Scientist: Which surface does this nanobody cover on its target, UPF0102 protein CO048_01930 from Candidatus Roizmanbacteria?

The target sequence is MTNQAIGRGGETIAKNYLINQGFTVLHKNYRTKGGEIDIIAKKEKTIYFIEVKTRYDDTKGKPYEAVDKRKVIHLQRAANFFLLKNPAKDYKLKIGVISILLEKKEIRFYEDLSWSS

The starting nanobody is QVQLVESGGGSVQAGGSLRLSCAASGVTSSINAMGWFRQAPGKQREFVAAIFLSDGDTYYADSVKGRFTITRDNAKNTMYLQMDSLKPEDTAVYYCNALDWDPDGRVKHYWGQGTQVTVSS

Predicted complex (target, then binder):
């Protein structure tokens, strides 16, 4: 299985997880000049800008450790572009990470990541 | 409160040029981006161009790339849209927009009243 196939599988798993949790998936692989967002989804007047992390097992670091200050800046830039094109008055905005462990078939959604680094 | 006022609209022959201005007042918060949108009769409002205030980066809809240029004069709190090589398809009401949000995640959009641009064949 190629790295691209593993990545596409992880994003599909994340999309299906979000739909089953009552989210509306607005975009996958949202790319802009200033940054990229793996999934954009919404639920209950909140828009989530979500990074998907797919790993074979849990011997690596935690998902929130992978969203460093530079990544937050790039997420902000992509979010600004999205919001200009897709007005969302009075919505709350959140950064999220979906961690997928393939061996254990586990999915974790971390939704309280900080925009301020 | 943030207030946006557009000017510079009008009628022009295809191939001509117009320059739109958007004067912003009341900018006391964390404005992230400003931009132009347009709406033709019977159509959805669509994105035209944007400029990010933090670094001055610009973005354009594919339909206007190479013909339109967005700029900002910080000293005058004014944003401009230079529109060259105008086509009848550019006929629309053009709206100035500002995007404001902060780490609390609250999103605010400010809109001007619009200025008409009419391009005759």
């Amino acid at each position: 299985m190629t790295n691209q196939a593993i990545g596409r599988g992880g994003e599909t798993i994340a999309k299906n997880y979000l739909i089953n949790q009552g989210f509306t998936v607005l975009h996958k692989n949202y790319r802009t000049k200033g940054g990229e967002i793996d999934i954009i989804a919404k639920k209950e007047k909140t828009i989530y800008f979500i990074e998907v992390k797919t790993r074979y097992d849990d011997t690596k670091g935690k998902p929130y450790e992978a969203v460093d200050k530079r990544k937050v800046i790039h997420l902000q830039r992509a979010a600004n572009f999205f919001l200009l094109k897709n007005p969302a008055k009075d919505y709350k905005l959140k950064i999220g990470v979906i961690s997928i462990l393939l061996e254990k078939k586990e999915i974790r959604f971390y939704e309280d990541l900080s925009w301020s680094s | 409160q943030v207030q946006l006022v557009e000017s510079g609209g009008g009628s022009v022959q295809a191939g001509g040029s117009l320059r739109l201005s958007c004067a912003a007042s009341g900018v006391t918060s964390s404005i992230n981006a400003m931009g132009w949108f347009r709406q033709a009769p019977g159509k959805q409002r669509e994105f035209v161009a944007a400029i990010f205030l933090s670094d001055g980066d610009t973005y354009y809809a594919d339909s206007v790339k190479g013909r339109f240029t967005i700029t900002r004069d910080n000293a005058k709190n004014t944003m401009y849209l230079q529109m060259d090589s105008l086509k009848p398809e550019d006929t629309a009401v053009y709206y100035c927009n500002a995007l404001d949000w902060d780490p609390d995640g609250r999103v605010k959009h400010y809109w001007g009243q619009g200025t008409q641009v009419t391009v005759s064949s």

Colleague: It covers a helix bearing target Arg77, Asn80, Phe81, Leu83 and Leu84, the following loop and strand through Leu93, and nearby Lys33 and Trp115. Numbering is sequential along each chain, without an antibody scheme. All structures and binding effects here are computed, not measured.

Scientist: What does p.Arg106Asp do in the binder's CDR3, where arginine only grazes target Tyr91?

Colleague: It is predicted to weaken binding. Aspartate forms a salt bridge with target Lys92 but sits beside target Asp90, whose like charge may offset that gain.

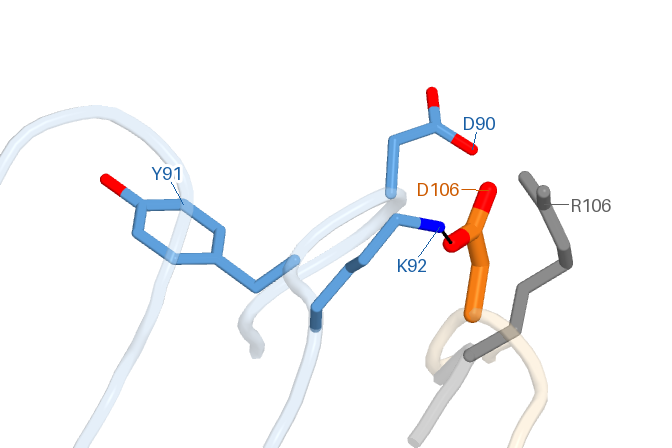
The p.Arg106Asp mutation near Asp90, Tyr91 and Lys92, with the old side chain gray, the new one orange and target residues blue. These views use one predicted model apiece and draw its polar contacts as dashes; the text goes by what most predictions agree on, which may be fewer bonds.

Scientist: In CDR2, p.Asp57His replaces a salt-bridge partner of target Arg77. What happens?

Colleague: That design comes out ahead in the prediction and becomes the template. Histidine rests against target Gly34 and Arg77, and binder Tyr59 gains a hydrogen bond to target Thr32. Binder Asp55 still pairs with Arg77, so a second acid may be dispensable.

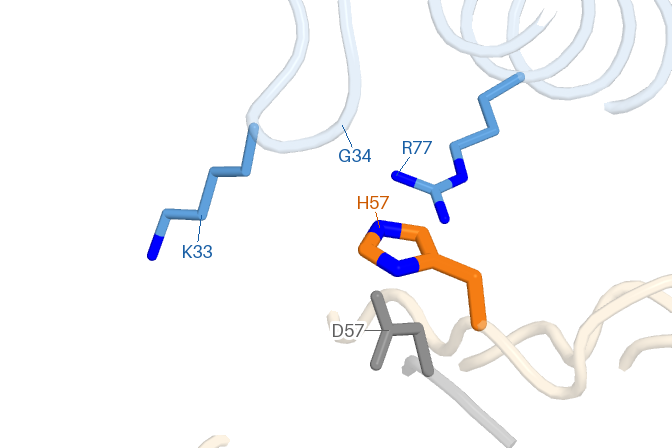
The p.Asp57His mutation beside target Lys33, Gly34 and Arg77.

Scientist: What about p.Phe52Leu + p.His57Ile, changing that histidine and a CDR2 ring touching target Arg77, Asn80 and Phe81?

Colleague: The pair is predicted to bind better, and both mutations enter the template. Leu52 keeps Arg77 and Asn80, Ile57 meets target Lys33 and Arg77, and binder Thr58 gains a backbone hydrogen bond to Lys33. Aliphatic groups may suit the carbon stems of those basic residues, though neither mutation can be credited alone.

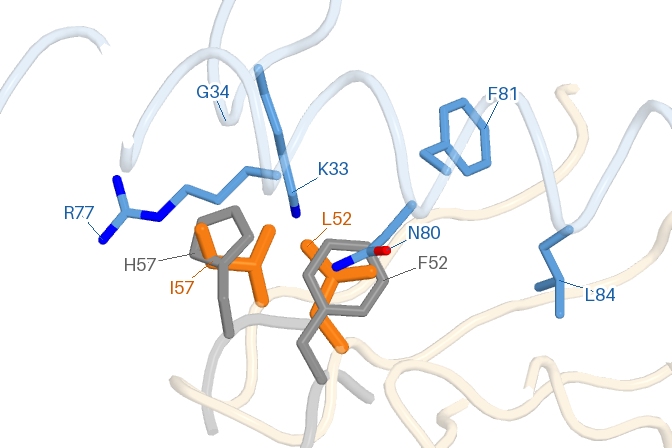
The p.Phe52Leu + p.His57Ile mutations among target Lys33, Arg77, Asn80 and Phe81.

Scientist: In CDR3, Pro103 touches target Trp115, while Val107 touches target Ala88 and Leu93 and bonds backbone to backbone with Asp90 and Tyr91. How does p.Pro103Arg + p.Val107Ile fare?

Colleague: The prediction is about level, so the template stays. Arg103 finds no lasting partner, while Ile107 reaches target Leu83 and Lys92 but loses the Asp90 bond. Gains and losses may cancel.

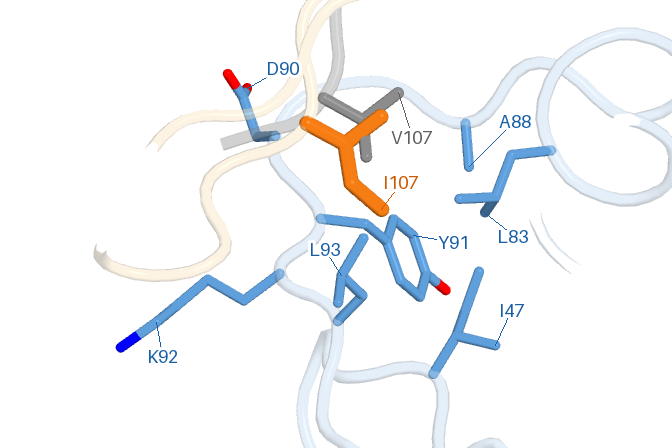
The p.Val107Ile mutation near target Leu83, Tyr91, Lys92 and Leu93.

Scientist: And p.Ala50Leu + p.Pro103Val, changing that proline and a CDR2 alanine lying against target Phe81?

Colleague: It is strongly disfavored by the calculation. Leu50 adds target Leu84, but binder Phe47 loses Phe81, and Val103 leaves Trp115. Crowding at the helix is plausible, though either mutation could contribute.

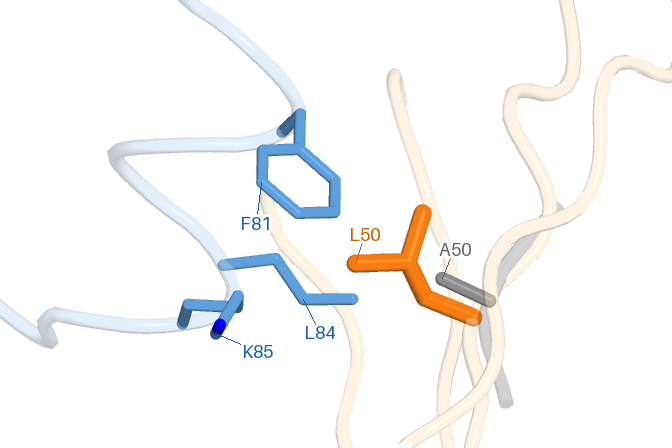
The p.Ala50Leu mutation facing target Phe81, Leu84 and Lys85.

Scientist: CDR3's Leu99 sits against target Asn80 and Leu83. What about p.Leu99Phe + p.Val107Ile, which also changes the valine beside target Leu93?

Colleague: That falls far behind in the prediction. Phe99 adds target Leu84 and Ile107 adds Leu83, but binder Trp101 loses its hydrogen bond to Asn80. Together, the larger side chains may overfill this area.

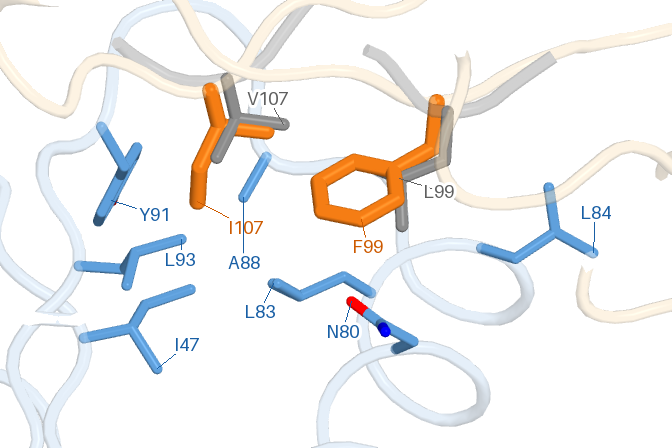
The p.Leu99Phe + p.Val107Ile mutations around target Asn80, Leu83, Leu84 and Leu93.

Scientist: In CDR1, Asn32 touches target Asn80. What does p.Asn32Ser do?

Colleague: Predicted binding weakens. Serine hydrogen-bonds to Asn80 while binder Trp101 stops doing so, possibly a poor exchange.

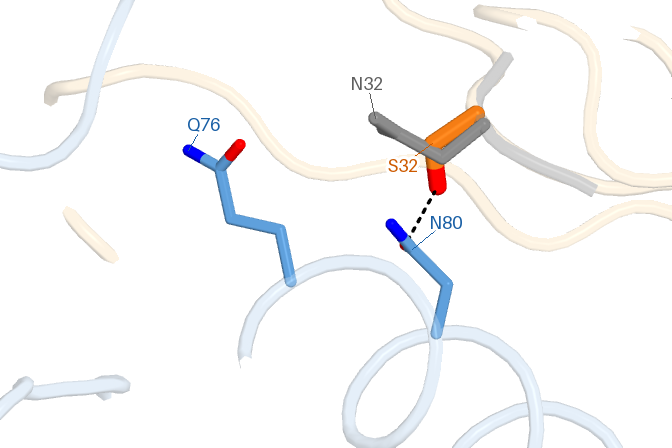
The p.Asn32Ser mutation near target Gln76 and Asn80.

Scientist: What about p.Val107Lys, at the valine paired with the target's strand?

Colleague: It is predicted to bind much worse. Lysine hydrogen-bonds to the backbone of target Ala88, but the pairing with Asp90 and Tyr91 disappears. A long, charged side chain probably fits this largely nonpolar spot badly.

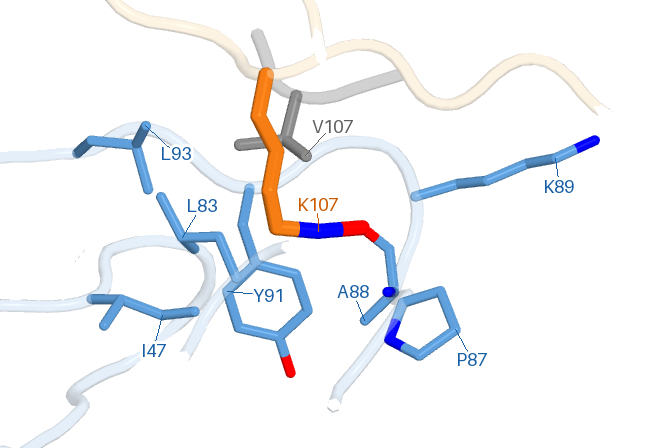
The p.Val107Lys mutation near target Leu83, Ala88, Tyr91 and Leu93.

Scientist: In the template, Ala50 touches target Phe81, and Arg106 lies along target Asp90, Tyr91 and Lys92, bonding to Asp90's backbone. What of p.Ala50Ser + p.Arg106Glu?

Colleague: The calculation shows little difference, and neither is kept. Ser50 only brushes the helix. Glu106 sits near Asp90's like charge, but binder Lys108 gains a salt bridge to Asp90, perhaps compensating. An acid here isn't always costly.

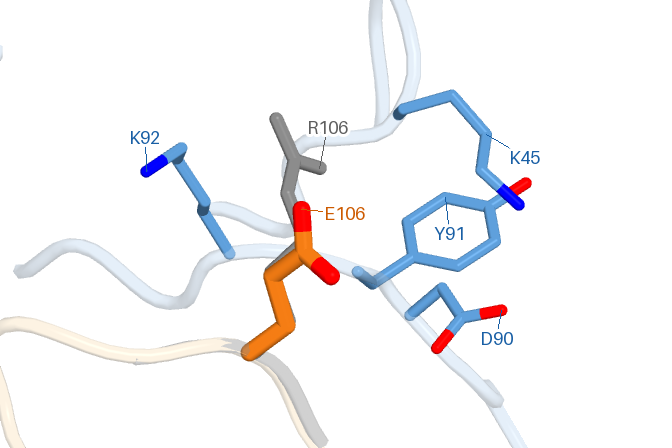
The p.Arg106Glu mutation near target Asp90, Tyr91 and Lys92.

Scientist: And p.Ala50His, at that same alanine against target Phe81?

Colleague: The calculation heavily disfavors it. No reliable binding arrangement emerges, so lack of room for the ring is only a guess.

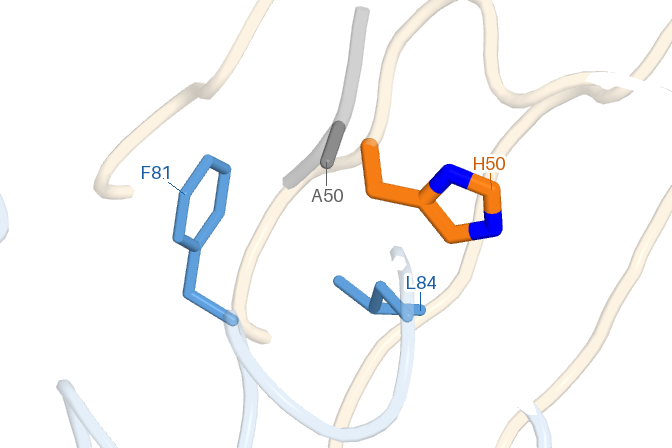
The p.Ala50His mutation with target Phe81 and Leu84.

Scientist: How does p.Val107Asp do, replacing the valine against target Ala88 and Leu93?

Colleague: It comes out behind in the prediction. Aspartate keeps Leu93 and bonds to target Tyr91's backbone, but loses Ala88 and the Asp90 bond. Charge seems a poor substitute for valine's nonpolar surface.

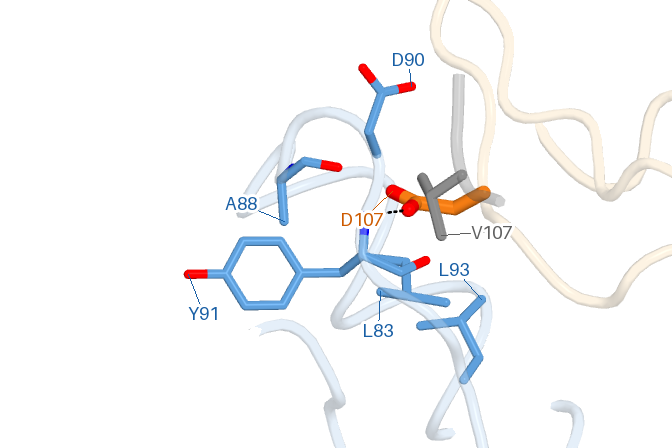
The p.Val107Asp mutation near target Ala88, Asp90, Tyr91 and Leu93.

Scientist: CDR3's Asp102 has no persistent target contact. What does p.Asp102Thr do?

Colleague: It is predicted to strengthen binding and joins the template. Threonine has no persistent partner either, so contacts don't explain the gain.

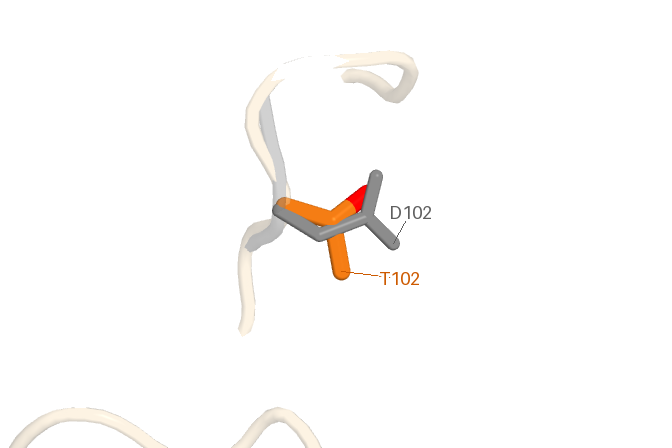
The p.Asp102Thr mutation, with no target residue close enough to draw.

Scientist: What about p.Leu99Glu, at the leucine against target Asn80 and Leu83?

Colleague: Predicted binding weakens sharply. Glutamate keeps both and hydrogen-bonds to target Leu84's backbone, but binder Trp101 loses its Asn80 bond. Burying a charge beside leucines is probably expensive.

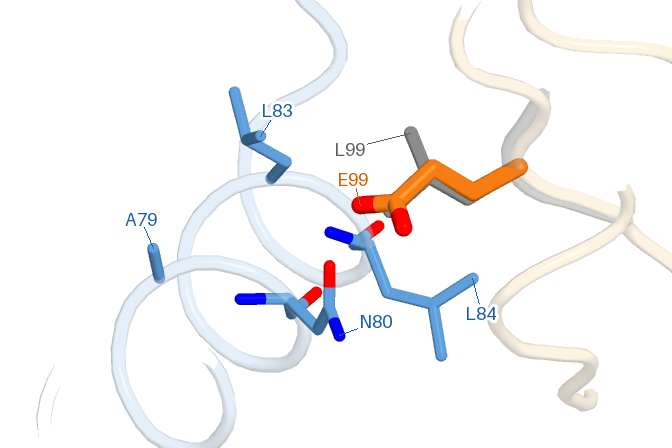
The p.Leu99Glu mutation facing target Asn80, Leu83 and Leu84.

Scientist: And p.Leu99Ile, with that leucine's same starting neighbors?

Colleague: It is disfavored by the calculation. Isoleucine adds target Leu84, while binder His109 loses target Pro87. Shape apparently matters alongside hydrophobicity.

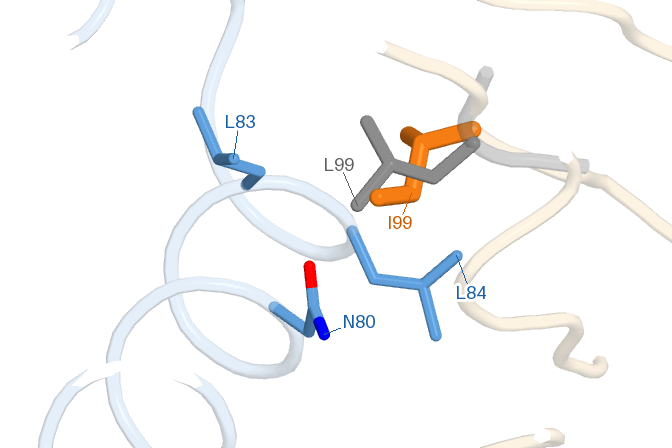
The p.Leu99Ile mutation beside target Asn80, Leu83 and Leu84.

Scientist: What happens with p.Ala50Met, where alanine meets target Phe81?

Colleague: The design is predicted to bind worse. Methionine reaches target Leu84, but binder Phe47 loses Phe81, as it did with Leu50. The position seems to have little spare room.

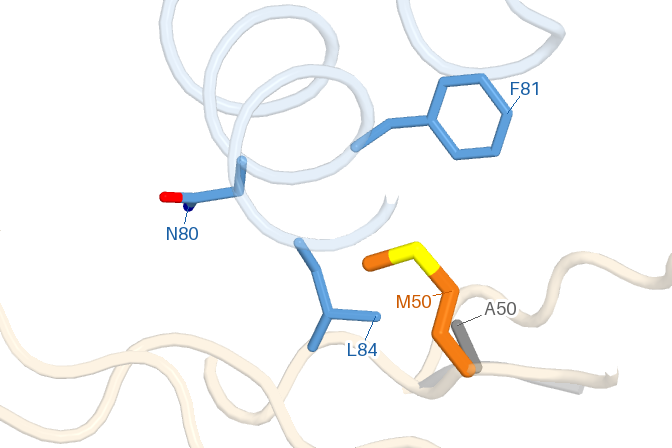
The p.Ala50Met mutation near target Asn80, Phe81 and Leu84.

Scientist: CDR2's Tyr59 spans target Thr32, Lys33 and Phe81. How does p.Tyr59Val compare?

Colleague: Predicted binding is essentially unchanged, and tyrosine stays. Valine keeps only Phe81, but binder Leu52 and Ile57 now touch that ring too, perhaps making up the loss.

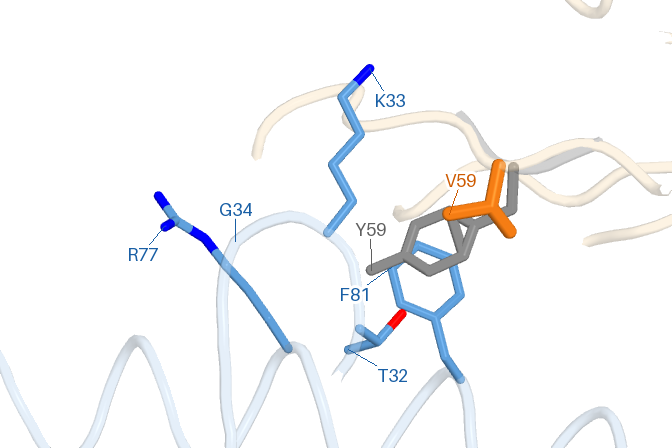
The p.Tyr59Val mutation near target Thr32, Lys33 and Phe81.

Scientist: CDR1's Gly35 scarcely reaches target Leu84. What about p.Gly35Leu?

Colleague: The prediction puts it far behind. Leucine contacts Leu84, but binder Phe47 and Ala50 both lose target Phe81, suggesting the bulk displaces the helix.

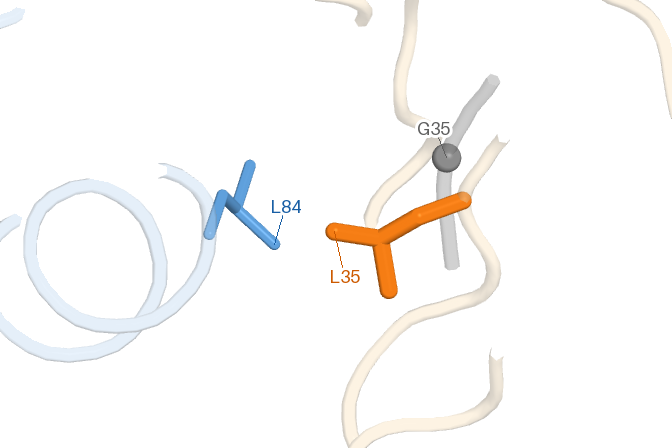
The p.Gly35Leu mutation opposite target Leu84.

Scientist: And p.Val107Ile alone, at the valine against target Ala88 and Leu93?

Colleague: It is predicted to weaken binding. Isoleucine keeps the backbone pairing and adds side-chain contact with target Leu83 and Tyr91, while binder His109 loses target Lys89. The contacts don't clearly explain why this differs from the level result alongside p.Pro103Arg, on an earlier template.

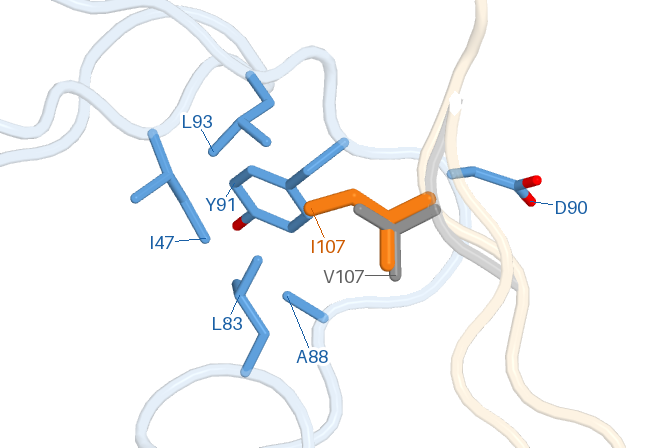
The p.Val107Ile mutation among target Leu83, Ala88, Tyr91 and Leu93.

Scientist: Binder Asn32 and Leu52 both touch target Asn80, and Leu52 also touches Arg77. What does p.Asn32Asp + p.Leu52Ala do?

Colleague: It is predicted to bind far worse. The modelled placement is too uncertain to read contacts from, and either the new charge or the lost bulk could be responsible.

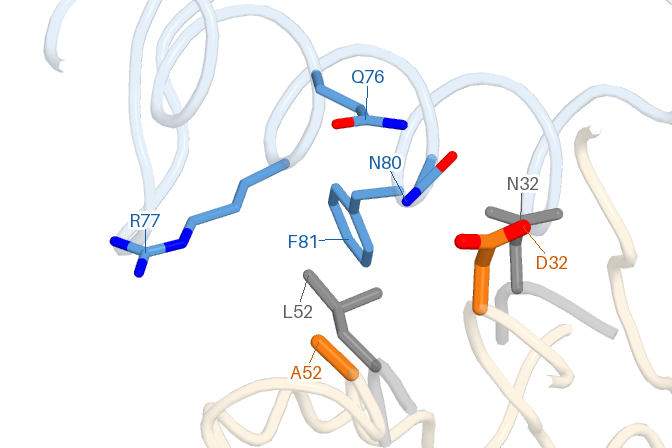
The p.Asn32Asp + p.Leu52Ala mutations with target Arg77, Asn80 and Phe81.

Scientist: Which design is best overall?

Colleague: The one carrying p.Phe52Leu + p.Asp57Ile + p.Asp102Thr. It is predicted to bind far better than the start, with a confidently modelled interface.

Its sequence is QVQLVESGGGSVQAGGSLRLSCAASGVTSSINAMGWFRQAPGKQREFVAAILLSDGITYYADSVKGRFTITRDNAKNTMYLQMDSLKPEDTAVYYCNALDWTPDGRVKHYWGQGTQVTVSS

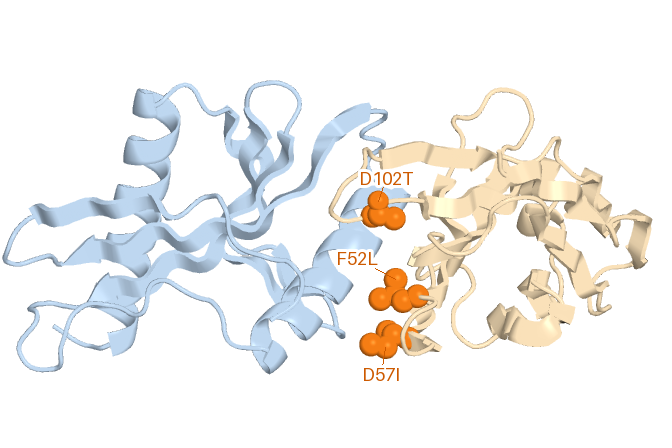
The whole final complex, with the target pale blue, the binder pale orange and side chains that differ from the start as orange spheres.

Scientist: So what does this target want from a binder?

Colleague: The predictions favor closely fitted, mostly nonpolar cover for its helix. Binder Phe37 meets target Leu84, Phe47 and Ala50 meet Phe81, and Leu99 meets Leu83. Leu52 and Ile57 lie against target Arg77, with Asp55 supplying the salt bridge. Around target Asn80, they favor keeping binder Asn32 and the hydrogen bond from Trp101.

At the target's strand, they favor a compact Val107 with its backbone pairing intact, flanked by Arg106 and His109. Threonine is preferred to aspartate at binder position 102, and position 59 tolerates valine. They disfavor bulk at binder positions 35 and 50, and charge or even isoleucine alone at 99 and 107, where an added contact often comes at a neighbor's expense.